A minibinder on the helical face of a fungal replication protein

The target is Replication factor A protein 3 from the fungus Serendipita, or possibly one domain of it. It is the small subunit of the complex that coats single-stranded DNA during replication and repair. The binder is a minibinder of 94 residues, a compact bundle of helices.

Target sequence: MDHKAPRVNAARMRSYLGETVRCPCKIKSINGNRAVVELADGGDIEVSISDDGNIRDKFVEIVGKVETPTTLKMFTALNLGDNIDMAAVNHTIELMHTAVMAEYWGTKP

Starting binder sequence: MKKLIELTKKLIDAFDERDFKAVADITDELKKEFGVKTSDLIFSLAFMLQPFSSFETKAKLVKDFIEEFKDDLGLSEEEAEEFKEELIEFLKNR

Predicted structure:
């Protein structure tokens, strides 16, 4: 059985308080164990980096726990290159939250 | 139709190989050949498939996605069935 956390943008963070999500994002800054990132819909969040800063690319998908509507505790990051189309990523996130597609990832329409 | 299927297969592979330069290049080609609407849908399909490892789950997702969006993709009923069959066979042999 595939265990995949739902993908979210900034507007959807509050729906997943306390849950593990996947956040495709653009890295804006990293300072120590904190990062500011821009999610696919343009909203910024703060990410607490736990112990594995495997972040090398401009764009990453961060898997982590939603702690507040604007903060995420990182478990891991998957590099997405330096030039992914975030509008297309946001389109994907919104499709994942449609009634037709939500059951595949357990997203909250 | 043949070109759409070909680019979709390449995009799925590019995501699986984590070749994000190829992802960007294929996305640009989809936009040029078929427009932004189609490009966004194909990107979404390929990106949504990426987290799953199960062929059965991926095959079901492909069928459901293409059936839901066949009109938006400009596909006849026959073309939609061909697209499903080609992608399912492609996923099976990987």
């Amino acid at each position: 059985m595939d265990h995949k956390a739902p993908r979210v943008n900034a507007a959807r963070m509050r729906s997943y308080l306390g849950e593990t999500v996947r956040c495709p994002c653009k890295i804006k800054s990293i300072n120590g164990n904190r990062a500011v990132v821009e999610l696919a819909d343009g909203g910024d969040i703060e990410v607490s980096i736990s112990d594995d800063g495997n972040i090398r690319d401009k764009f990453v998908e961060i898997v982590g726990k939603v702690e507040t509507p604007t903060t995420l505790k990182m478990f891991t990051a998957l590099n997405l290159g330096d030039n992914i189309d975030m509008a297309a990523v946001n389109h994907t996130i919104e499709l994942m939250h449609t009634a037709v597609m939500a059951e595949y990832w357990g997203t909250k329409p | 139709m043949k070109k759409l299927i070909e680019l979709t297969k390449k995009l799925i592979d590019a995501f699986d190989e984590r070749d994000f330069k190829a992802v960007a290049d294929i996305t640009d080609e989809l936009k040029k050949e078929f427009g932004v609407k189609t490009s966004d849908l194909i990107f979404s399909l390929a990106f949504m498939l990426q987290p799953f490892s199960s062929f059965e789950t991926k095959a079901k997702l492909v069928k459901d996605f293409i059936e839901e969006f066949k009109d938006d993709l400009g596909l006849s009923e026959e073309e939609a069935e061909e697209f499903k069959e080609e992608l399912i066979e492609f996923l099976k042999n990987r």

The site on the target is built largely from helical residues: Ala88, Val89, His91, Thr92, Leu95 and Met96, then Val100, Met101, Glu103, Tyr104 and Trp105. Beside them lie strand residues, among them Arg22, Glu61, Leu78, Asn79, Leu80 and Gly81, and loop residues that include Lys4, Arg7, Asn83, Ile84 and Asp85. The surface is therefore mixed. Greasy and aromatic side chains sit close to two arginines on one side and to an aspartate on another.

In the starting design, helix 3 of the binder runs across much of this site. Its Phe43 packs against target Ile84, Ala88 and Val89, its Phe47 against Arg7, Val89 and Thr92, and its Met48 against Met96, Met101 and Trp105. Helix 4 of the binder covers Leu95, Met101 and Tyr104, while Phe20 on helix 2 meets Leu80 and Ile84. Each variant below is compared with the reference, meaning the best design so far, and a swap is carried forward only when it improves on that reference. Every structure and every effect on binding described here is computed, and none has been tested at the bench.

The first variant changes helix 2 of the binder. The Ala24Lys variant — a keeper; it is predicted to bind the target better. Ala24 sits near target Asn83 but makes almost no contact with it, whereas Lys24 packs against it. Binder Met48 also gains a contact with target Thr92. The likely reason is reach: lysine's long side chain covers a polar neighbor that alanine is too short to engage. Lys24 becomes part of the reference.

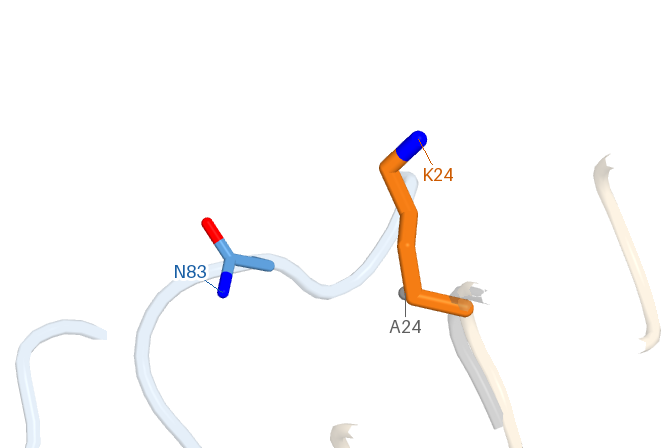
Ala24Lys beside target Asn83, with the old side chain in gray, the new one in orange and the target residue in blue. Here and below, any dashes link polar atoms that lie close in one sampled model; a bond that most other predictions lack is treated as absent in the text.

The next swap is on helix 4, where binder Asp64 hydrogen-bonds to target Tyr104 and packs against it. Our calculations indicate that Asp64Gly disfavors complex formation with the target. Gly64 scarcely meets Tyr104. Nearby, binder Leu61 loses its packing on Met101 and its backbone hydrogen bond to Tyr104, and Ser53 loses a hydrogen bond to Asp2. Binder Pro51 gains packing on Arg22, which does not make up the difference. Glycine has no side chain with which to hold the tyrosine, and that probably accounts for much of the loss. Asp64 stays.

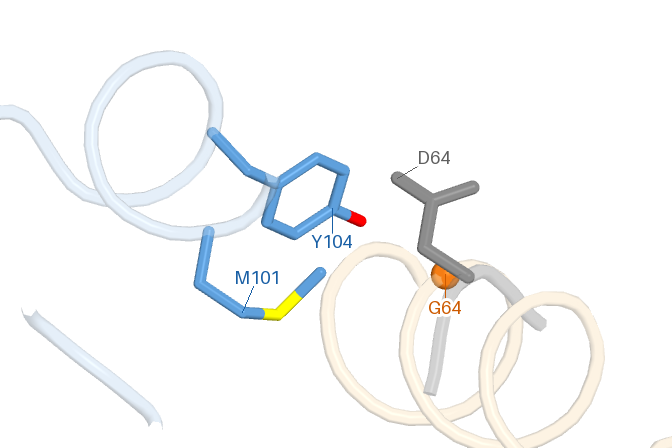
Asp64Gly, shown with target Met101 and Tyr104.

Phe43, on helix 3 of the binder, lies against target Ile84, Ala88 and Val89. Per the model, binding after Phe43Ile, relative to the reference, moves sharply downward. Ile43 keeps its packing on Ala88 but loses Ile84 and Val89. Binder Ser44 also gives up its hydrogen bond to His91, while Phe47 picks up a contact with Pro24. Isoleucine is greasy too, so the loss more likely reflects the smaller surface it offers in place of a broad aromatic ring. The swap is not carried forward.

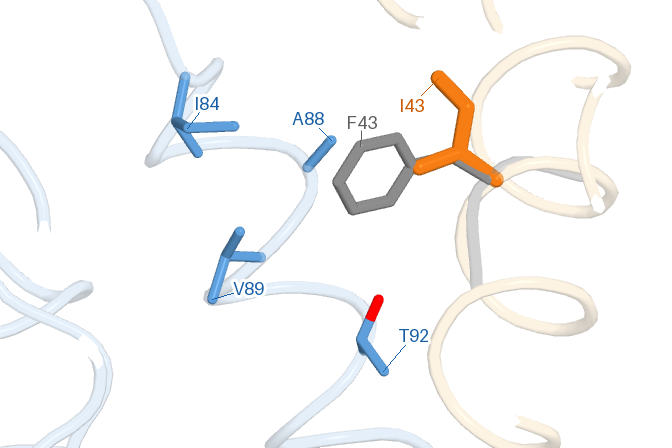
Phe43Ile, shown with target Ile84, Ala88, Val89 and Thr92.

On helix 2, binder Lys31 forms a salt bridge with target Asp85. The Lys31His variant — a drop; it is predicted to bind the target worse. His31 makes no lasting contact with the target. Histidine is mostly uncharged near neutral pH and is shorter than lysine, so it is poorly suited to replace a salt bridge with an aspartate. The reference keeps Lys31.

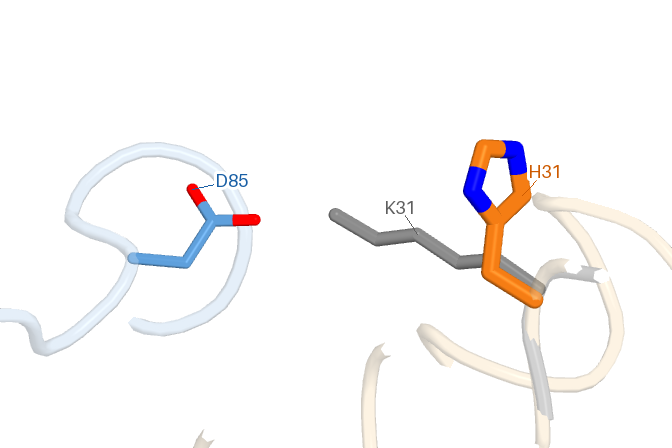
Lys31His, shown with target Asp85.

Ser44 of the binder, on helix 3, hydrogen-bonds to target His91 and Thr92 and packs against Thr92. Our calculations indicate that Ser44Thr disfavors complex formation with the target. Thr44 retains both its hydrogen bond to Thr92 and its packing there, and adds Leu95, but the hydrogen bond to His91 is gone. Elsewhere, Met48 loses Thr92, and Leu61 loses its packing on Met101 and its backbone hydrogen bond to Tyr104, while Phe47 gains Pro24. Threonine keeps the hydroxyl but is bulkier, and that extra bulk may be what disturbs a close fit. Ser44 remains.

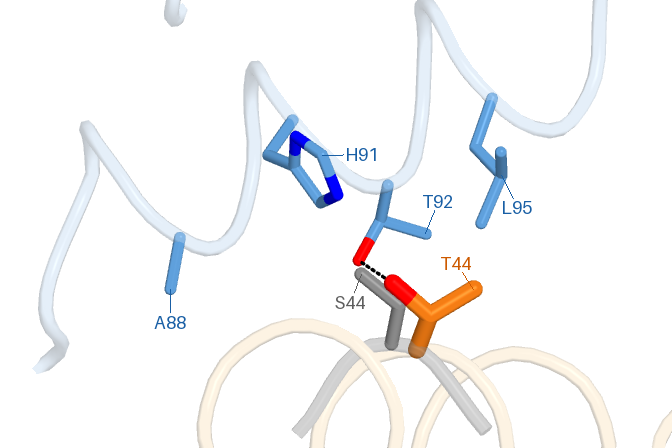
Ser44Thr, shown with target Ala88, His91, Thr92 and Leu95.

Attention returns to helix 2, where binder Phe20 packs on target Leu80 and Gly81. Per the model, binding after Phe20Pro, relative to the reference, moves sharply downward. Pro20 still packs on both residues, and the one recorded loss is the hydrogen bond from binder Arg18 to the backbone of Asn79. These contacts do not explain so large a drop. Proline restricts the backbone, so a disturbed helix is possible, though not shown. Phe20 is retained.

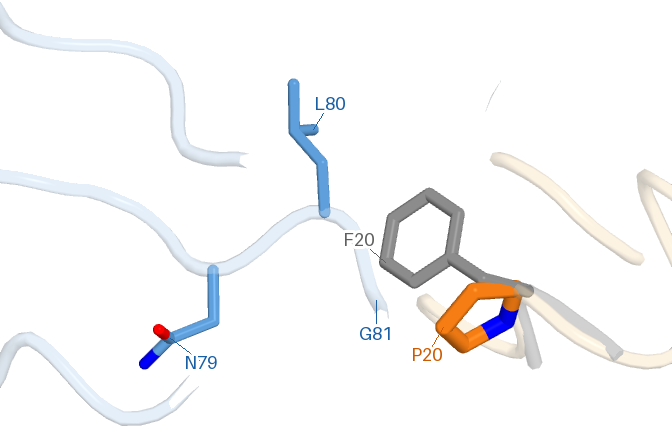
Phe20Pro, shown with target Asn79, Leu80 and Gly81.

Leu41, on helix 3 of the binder, packs on target His91. The Leu41Ile variant — no gain, no loss, by prediction. Ile41 touches His91 only faintly, while neighboring Ser44 gains a hydrogen bond to the backbone of Thr92. The two side chains are alike in size and greasiness, and the packing on His91 from this position seems to contribute little. The reference is unchanged.

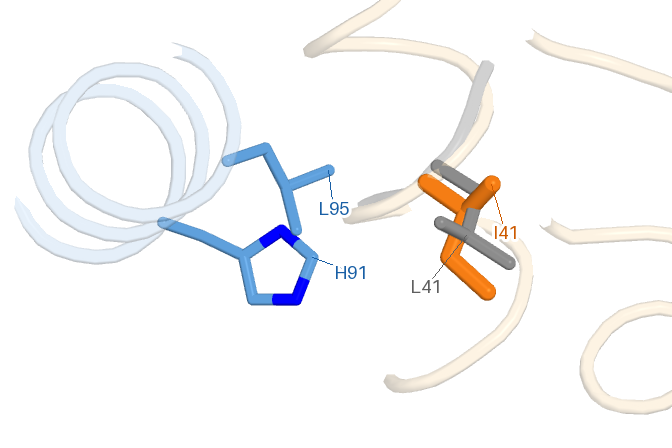
Leu41Ile, shown with target His91 and Leu95.

The next variant combines three swaps, Phe20Lys, Ser44Ile and Leu61Phe. Our calculations indicate that together they strongly disfavor complex formation with the target. In the reference, Phe20 covers Leu80 and Gly81, Ser44 hydrogen-bonds to His91 and Thr92, and Leu61 packs on Met101 and Tyr104 and makes a backbone hydrogen bond to Tyr104. The model places none of the three new side chains reliably, so their contacts cannot be read. Lysine and isoleucine each reverse the polarity of the residue they replace, which may contribute, but the blame cannot be divided. None of the three is kept.

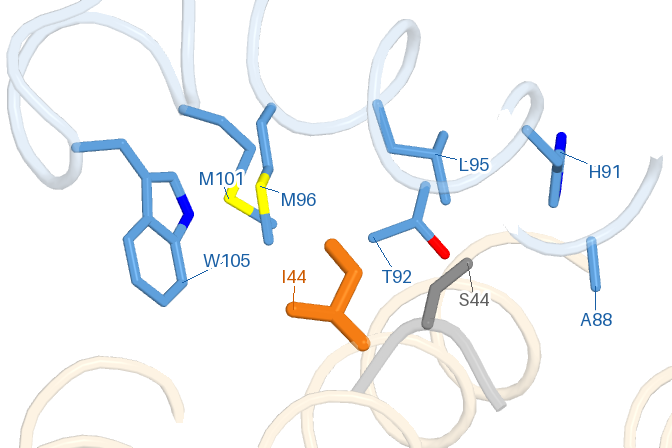
Ser44Ile, shown with target Ala88, His91, Thr92, Leu95, Met96, Met101 and Trp105.

Asp64 is now tested with a long, positively charged side chain. Per the model, binding after Asp64Lys, relative to the reference, moves downward. Lys64 still packs on target Tyr104 but no longer hydrogen-bonds to it. The backbone hydrogen bonds from binder Lys60 and Leu61 to Tyr104 also disappear, as does Leu61's packing on Met101, while Pro51 gains Arg22. As with glycine, the aspartate's hydrogen bond is lost, and here packing alone does not appear to compensate. Asp64 stays again.

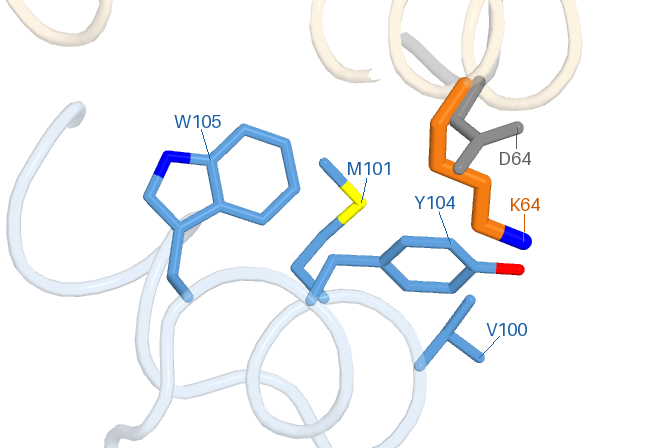
Asp64Lys, shown with target Val100, Met101, Tyr104 and Trp105.

Another combination brings together Phe20Asn, Phe43Leu and Pro51Asp. The combined variant — no gain, no loss, by prediction. Asn20 has no lasting contact where Phe20 packed on Leu80 and Gly81, and Leu43 only grazes Ala88. Asp51, by contrast, keeps its packing on Lys4, forms salt bridges with target Arg7 and Arg22, and hydrogen-bonds to Trp105. Binder Thr57 gains Tyr104, but Arg18 loses the Asn79 backbone, Lys24 loses Asn83 and Lys31 loses its salt bridge with Asp85. New charge pairing may be offsetting lost greasy contact, though the mixture cannot prove it. The reference does not change.

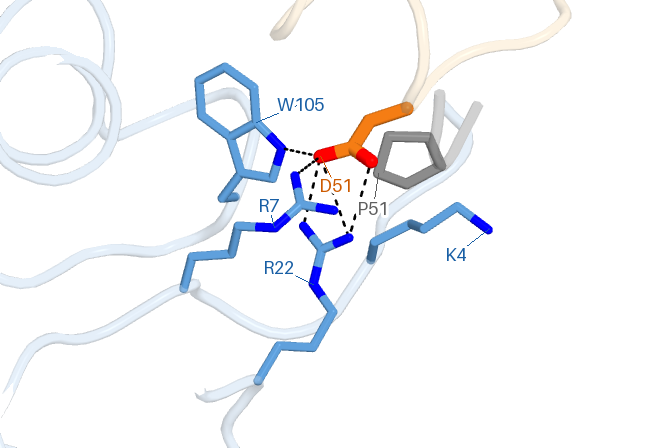
Pro51Asp, shown with target Lys4, Arg7, Arg22 and Trp105.

Phe43 is then replaced on its own by a still smaller side chain. Our calculations indicate that Phe43Val strongly disfavors complex formation with the target. The contacts of Phe43 with Ile84, Ala88 and Val89 are replaced by a valine whose position the model cannot settle. Valine is greasy but much smaller than phenylalanine, so insufficient coverage is again the plausible reason. Phe43 is kept.

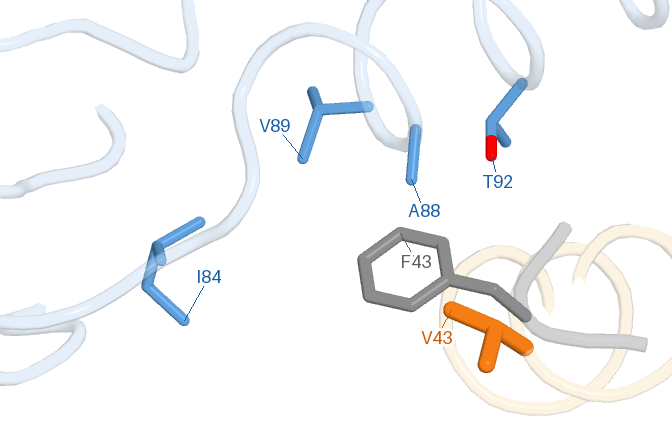
Phe43Val, shown with target Ile84, Ala88, Val89 and Thr92.

Three swaps come together next: Asp40Asn on helix 3, Phe69Tyr on helix 4 and Glu89Lys on helix 5. Per the model, binding after this combination, relative to the reference, moves upward. Asn40 packs on target His91 just as Asp40 does, Tyr69 packs on Leu95 just as Phe69 does, and residue 89 has no lasting target contact before or after. Binder Ser44 gains a hydrogen bond to the backbone of Thr92 and Pro51 gains Arg22, while Met48 loses Thr92 and Leu95. In the starting design, Asp40 also places a negative charge near target Asp85. Removing that repulsion may help, but no variant separates the three swaps. All three enter the reference.

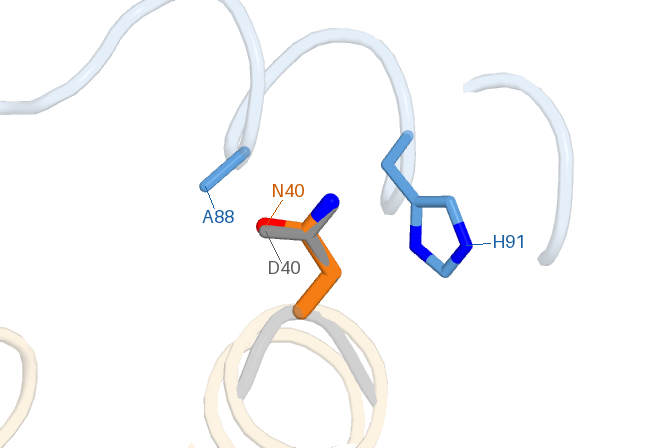
Asp40Asn, shown with target Ala88 and His91.

Pro51Asp is now tried alone, at the end of helix 3. The Pro51Asp variant — a keeper; it is predicted to bind the target better. Pro51 packs on target Lys4 and Arg22 and makes a backbone hydrogen bond to Lys4. Asp51 gives these up for salt bridges with Arg7 and Arg22 and a hydrogen bond to Trp105. Met48 regains Thr92 and Leu95 but loses Met101, and Phe47 loses a backbone hydrogen bond to Arg7. A negative charge facing two arginines is the likely source of the gain. Asp51 joins the reference.

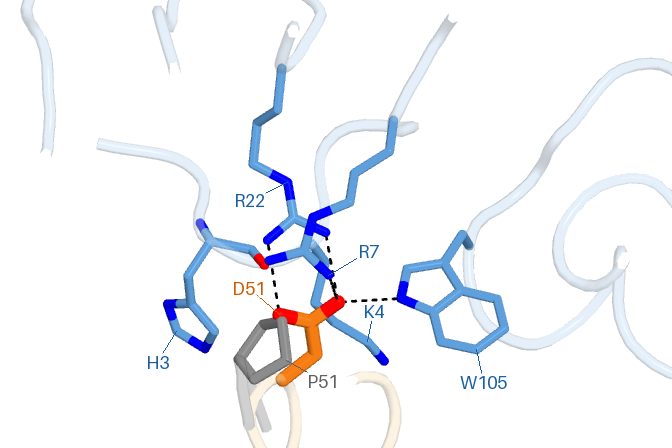
Pro51Asp, shown with target His3, Lys4, Arg7, Arg22 and Trp105.

The following variant joins Lys31Gln, Asn40Met and Phe47Tyr. Our calculations indicate that the set is neutral toward complex formation with the target. Gln31 loses the salt bridge with Asp85 and finds no lasting replacement. Met40 spreads over Ala87, Ala88 and His91, and Tyr47 keeps the packing of Phe47 on Arg7, Val89 and Thr92 while adding hydrogen bonds to Arg7 and Glu61. Met48 loses Leu95. Gains and losses may cancel, but the set does not show which matter. The reference stands.

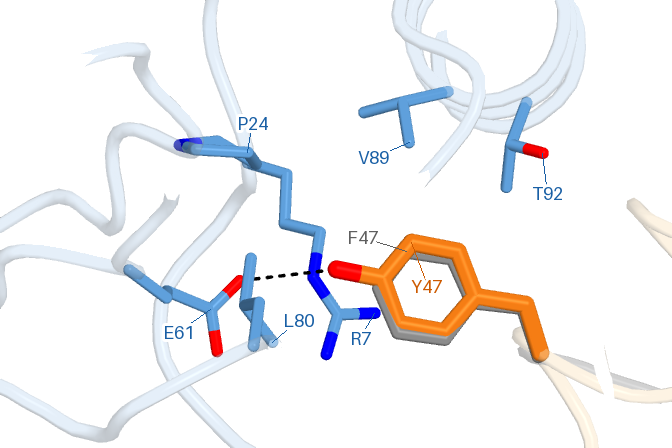
Phe47Tyr, shown with target Arg7, Pro24, Glu61, Leu80, Val89 and Thr92.

Phe47Tyr is then examined by itself. Per the model, binding after Phe47Tyr, relative to the reference, moves neither up nor down. The tyrosine again packs on Arg7, Val89 and Thr92 and hydrogen-bonds to Arg7 and Glu61. The aromatic ring is preserved, which probably explains why nothing is lost. The contacts do not explain why the added hydrogen bonds bring no benefit. Phe47 remains.

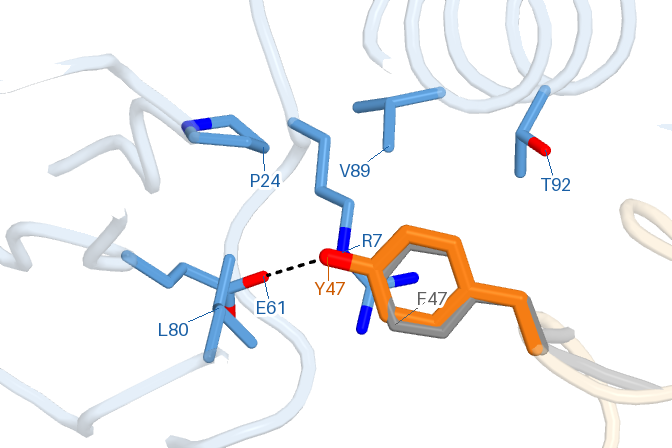
Phe47Tyr on its own, shown with target Arg7, Pro24, Glu61, Leu80, Val89 and Thr92.

A further combination contains Phe20Tyr, Asn40His and Leu41Ser. The combined variant — no gain, no loss, by prediction. Tyr20 keeps Leu80 and Ile84 but loses Gly81. His40 hydrogen-bonds to target Asp85 and packs on Ala87, Ala88 and His91, while Ser41 hardly meets His91. Met48 trades Thr92 for Met101, Tyr69 gains a hydrogen bond to Thr98, and Arg18 loses its hydrogen bond to the Asn79 backbone. The new polar contacts may balance the losses, but no single swap can be credited. None is carried forward.

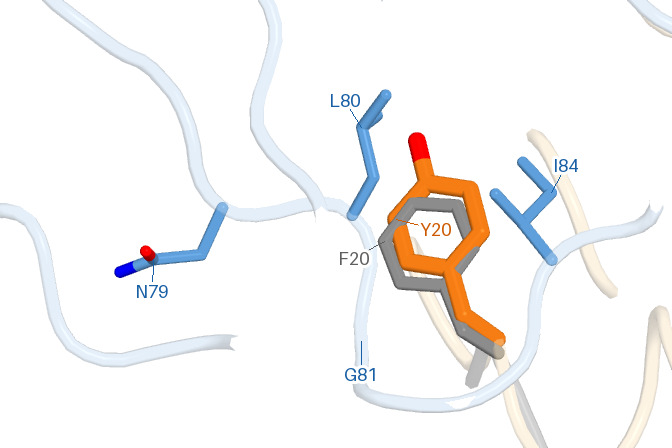
Phe20Tyr, shown with target Asn79, Leu80, Gly81 and Ile84.

The last variant combines Phe47Ile, Phe65Gln and Glu68Gln. Our calculations indicate that the three together strongly disfavor complex formation with the target. Ile47 keeps Thr92 but loses Arg7 and Val89. Gln65 keeps Met101 but loses Leu95, and Gln68 still packs on Val100. Phe43 also loses Ile84, Thr57 loses Tyr104, and Lys60 loses its backbone hydrogen bond to Tyr104. Two aromatic side chains disappear from a greasy surface, a plausible cause, although their shares cannot be separated. The reference is unchanged.

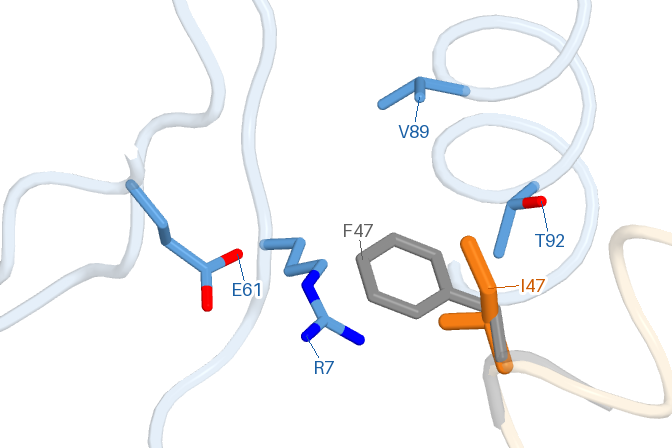
Phe47Ile, shown with target Arg7, Glu61, Val89 and Thr92.

The best design overall is therefore the Pro51Asp variant, which carries Ala24Lys, Asp40Asn, Pro51Asp, Phe69Tyr and Glu89Lys together. It is predicted to bind far better than the starting design, and the model is confident of its interface.

Final binder sequence: MKKLIELTKKLIDAFDERDFKAVKDITDELKKEFGVKTSNLIFSLAFMLQDFSSFETKAKLVKDFIEEYKDDLGLSEEEAEEFKEELIKFLKNR

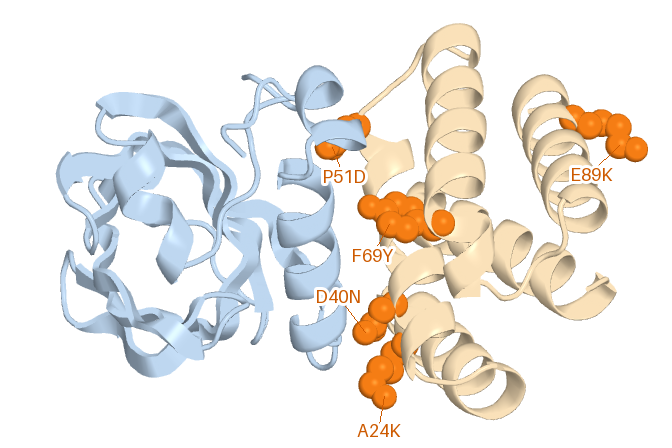
The whole final complex, with the target in pale blue, the binder in pale orange and the side chains that differ from the start as orange spheres.

Taken together, the predictions favor a binder that sets a greasy, partly aromatic face against the target's helices and places matching charges at the edges. Position 43 calls for phenylalanine over Ile84, Ala88 and Val89. Isoleucine and valine are both predicted to be much worse, and leucine appears only in a mixed variant that also contains the favorable Asp51. Position 47 accepts phenylalanine or tyrosine against Arg7, Val89 and Thr92, while isoleucine is suspect because it appears only in a poor combination.

At the edges, the predictions favor an aspartate at 51 facing Arg7 and Arg22, and a lysine at 24 reaching Asn83. Lysine at 31 suits Asp85 better than histidine does; glutamine there is tolerated only within a mixed set. Near that same aspartate, a neutral residue at 40 looks sensible, though the evidence for asparagine comes from a combination. Position 64 needs aspartate to hydrogen-bond to Tyr104, since both glycine and lysine are predicted to weaken binding. Position 44 favors the small, polar serine beside His91 and Thr92, and even threonine costs something.

Position 41 is forgiving, at least toward isoleucine. At position 20, proline is the clear choice to avoid; tyrosine and asparagine pass only in mixed variants, so the need for phenylalanine there is unsettled. Leu61, Phe65 and Glu68 cover Met101, Tyr104, Leu95 and Val100, but they are changed only in combinations, so their individual worth remains open.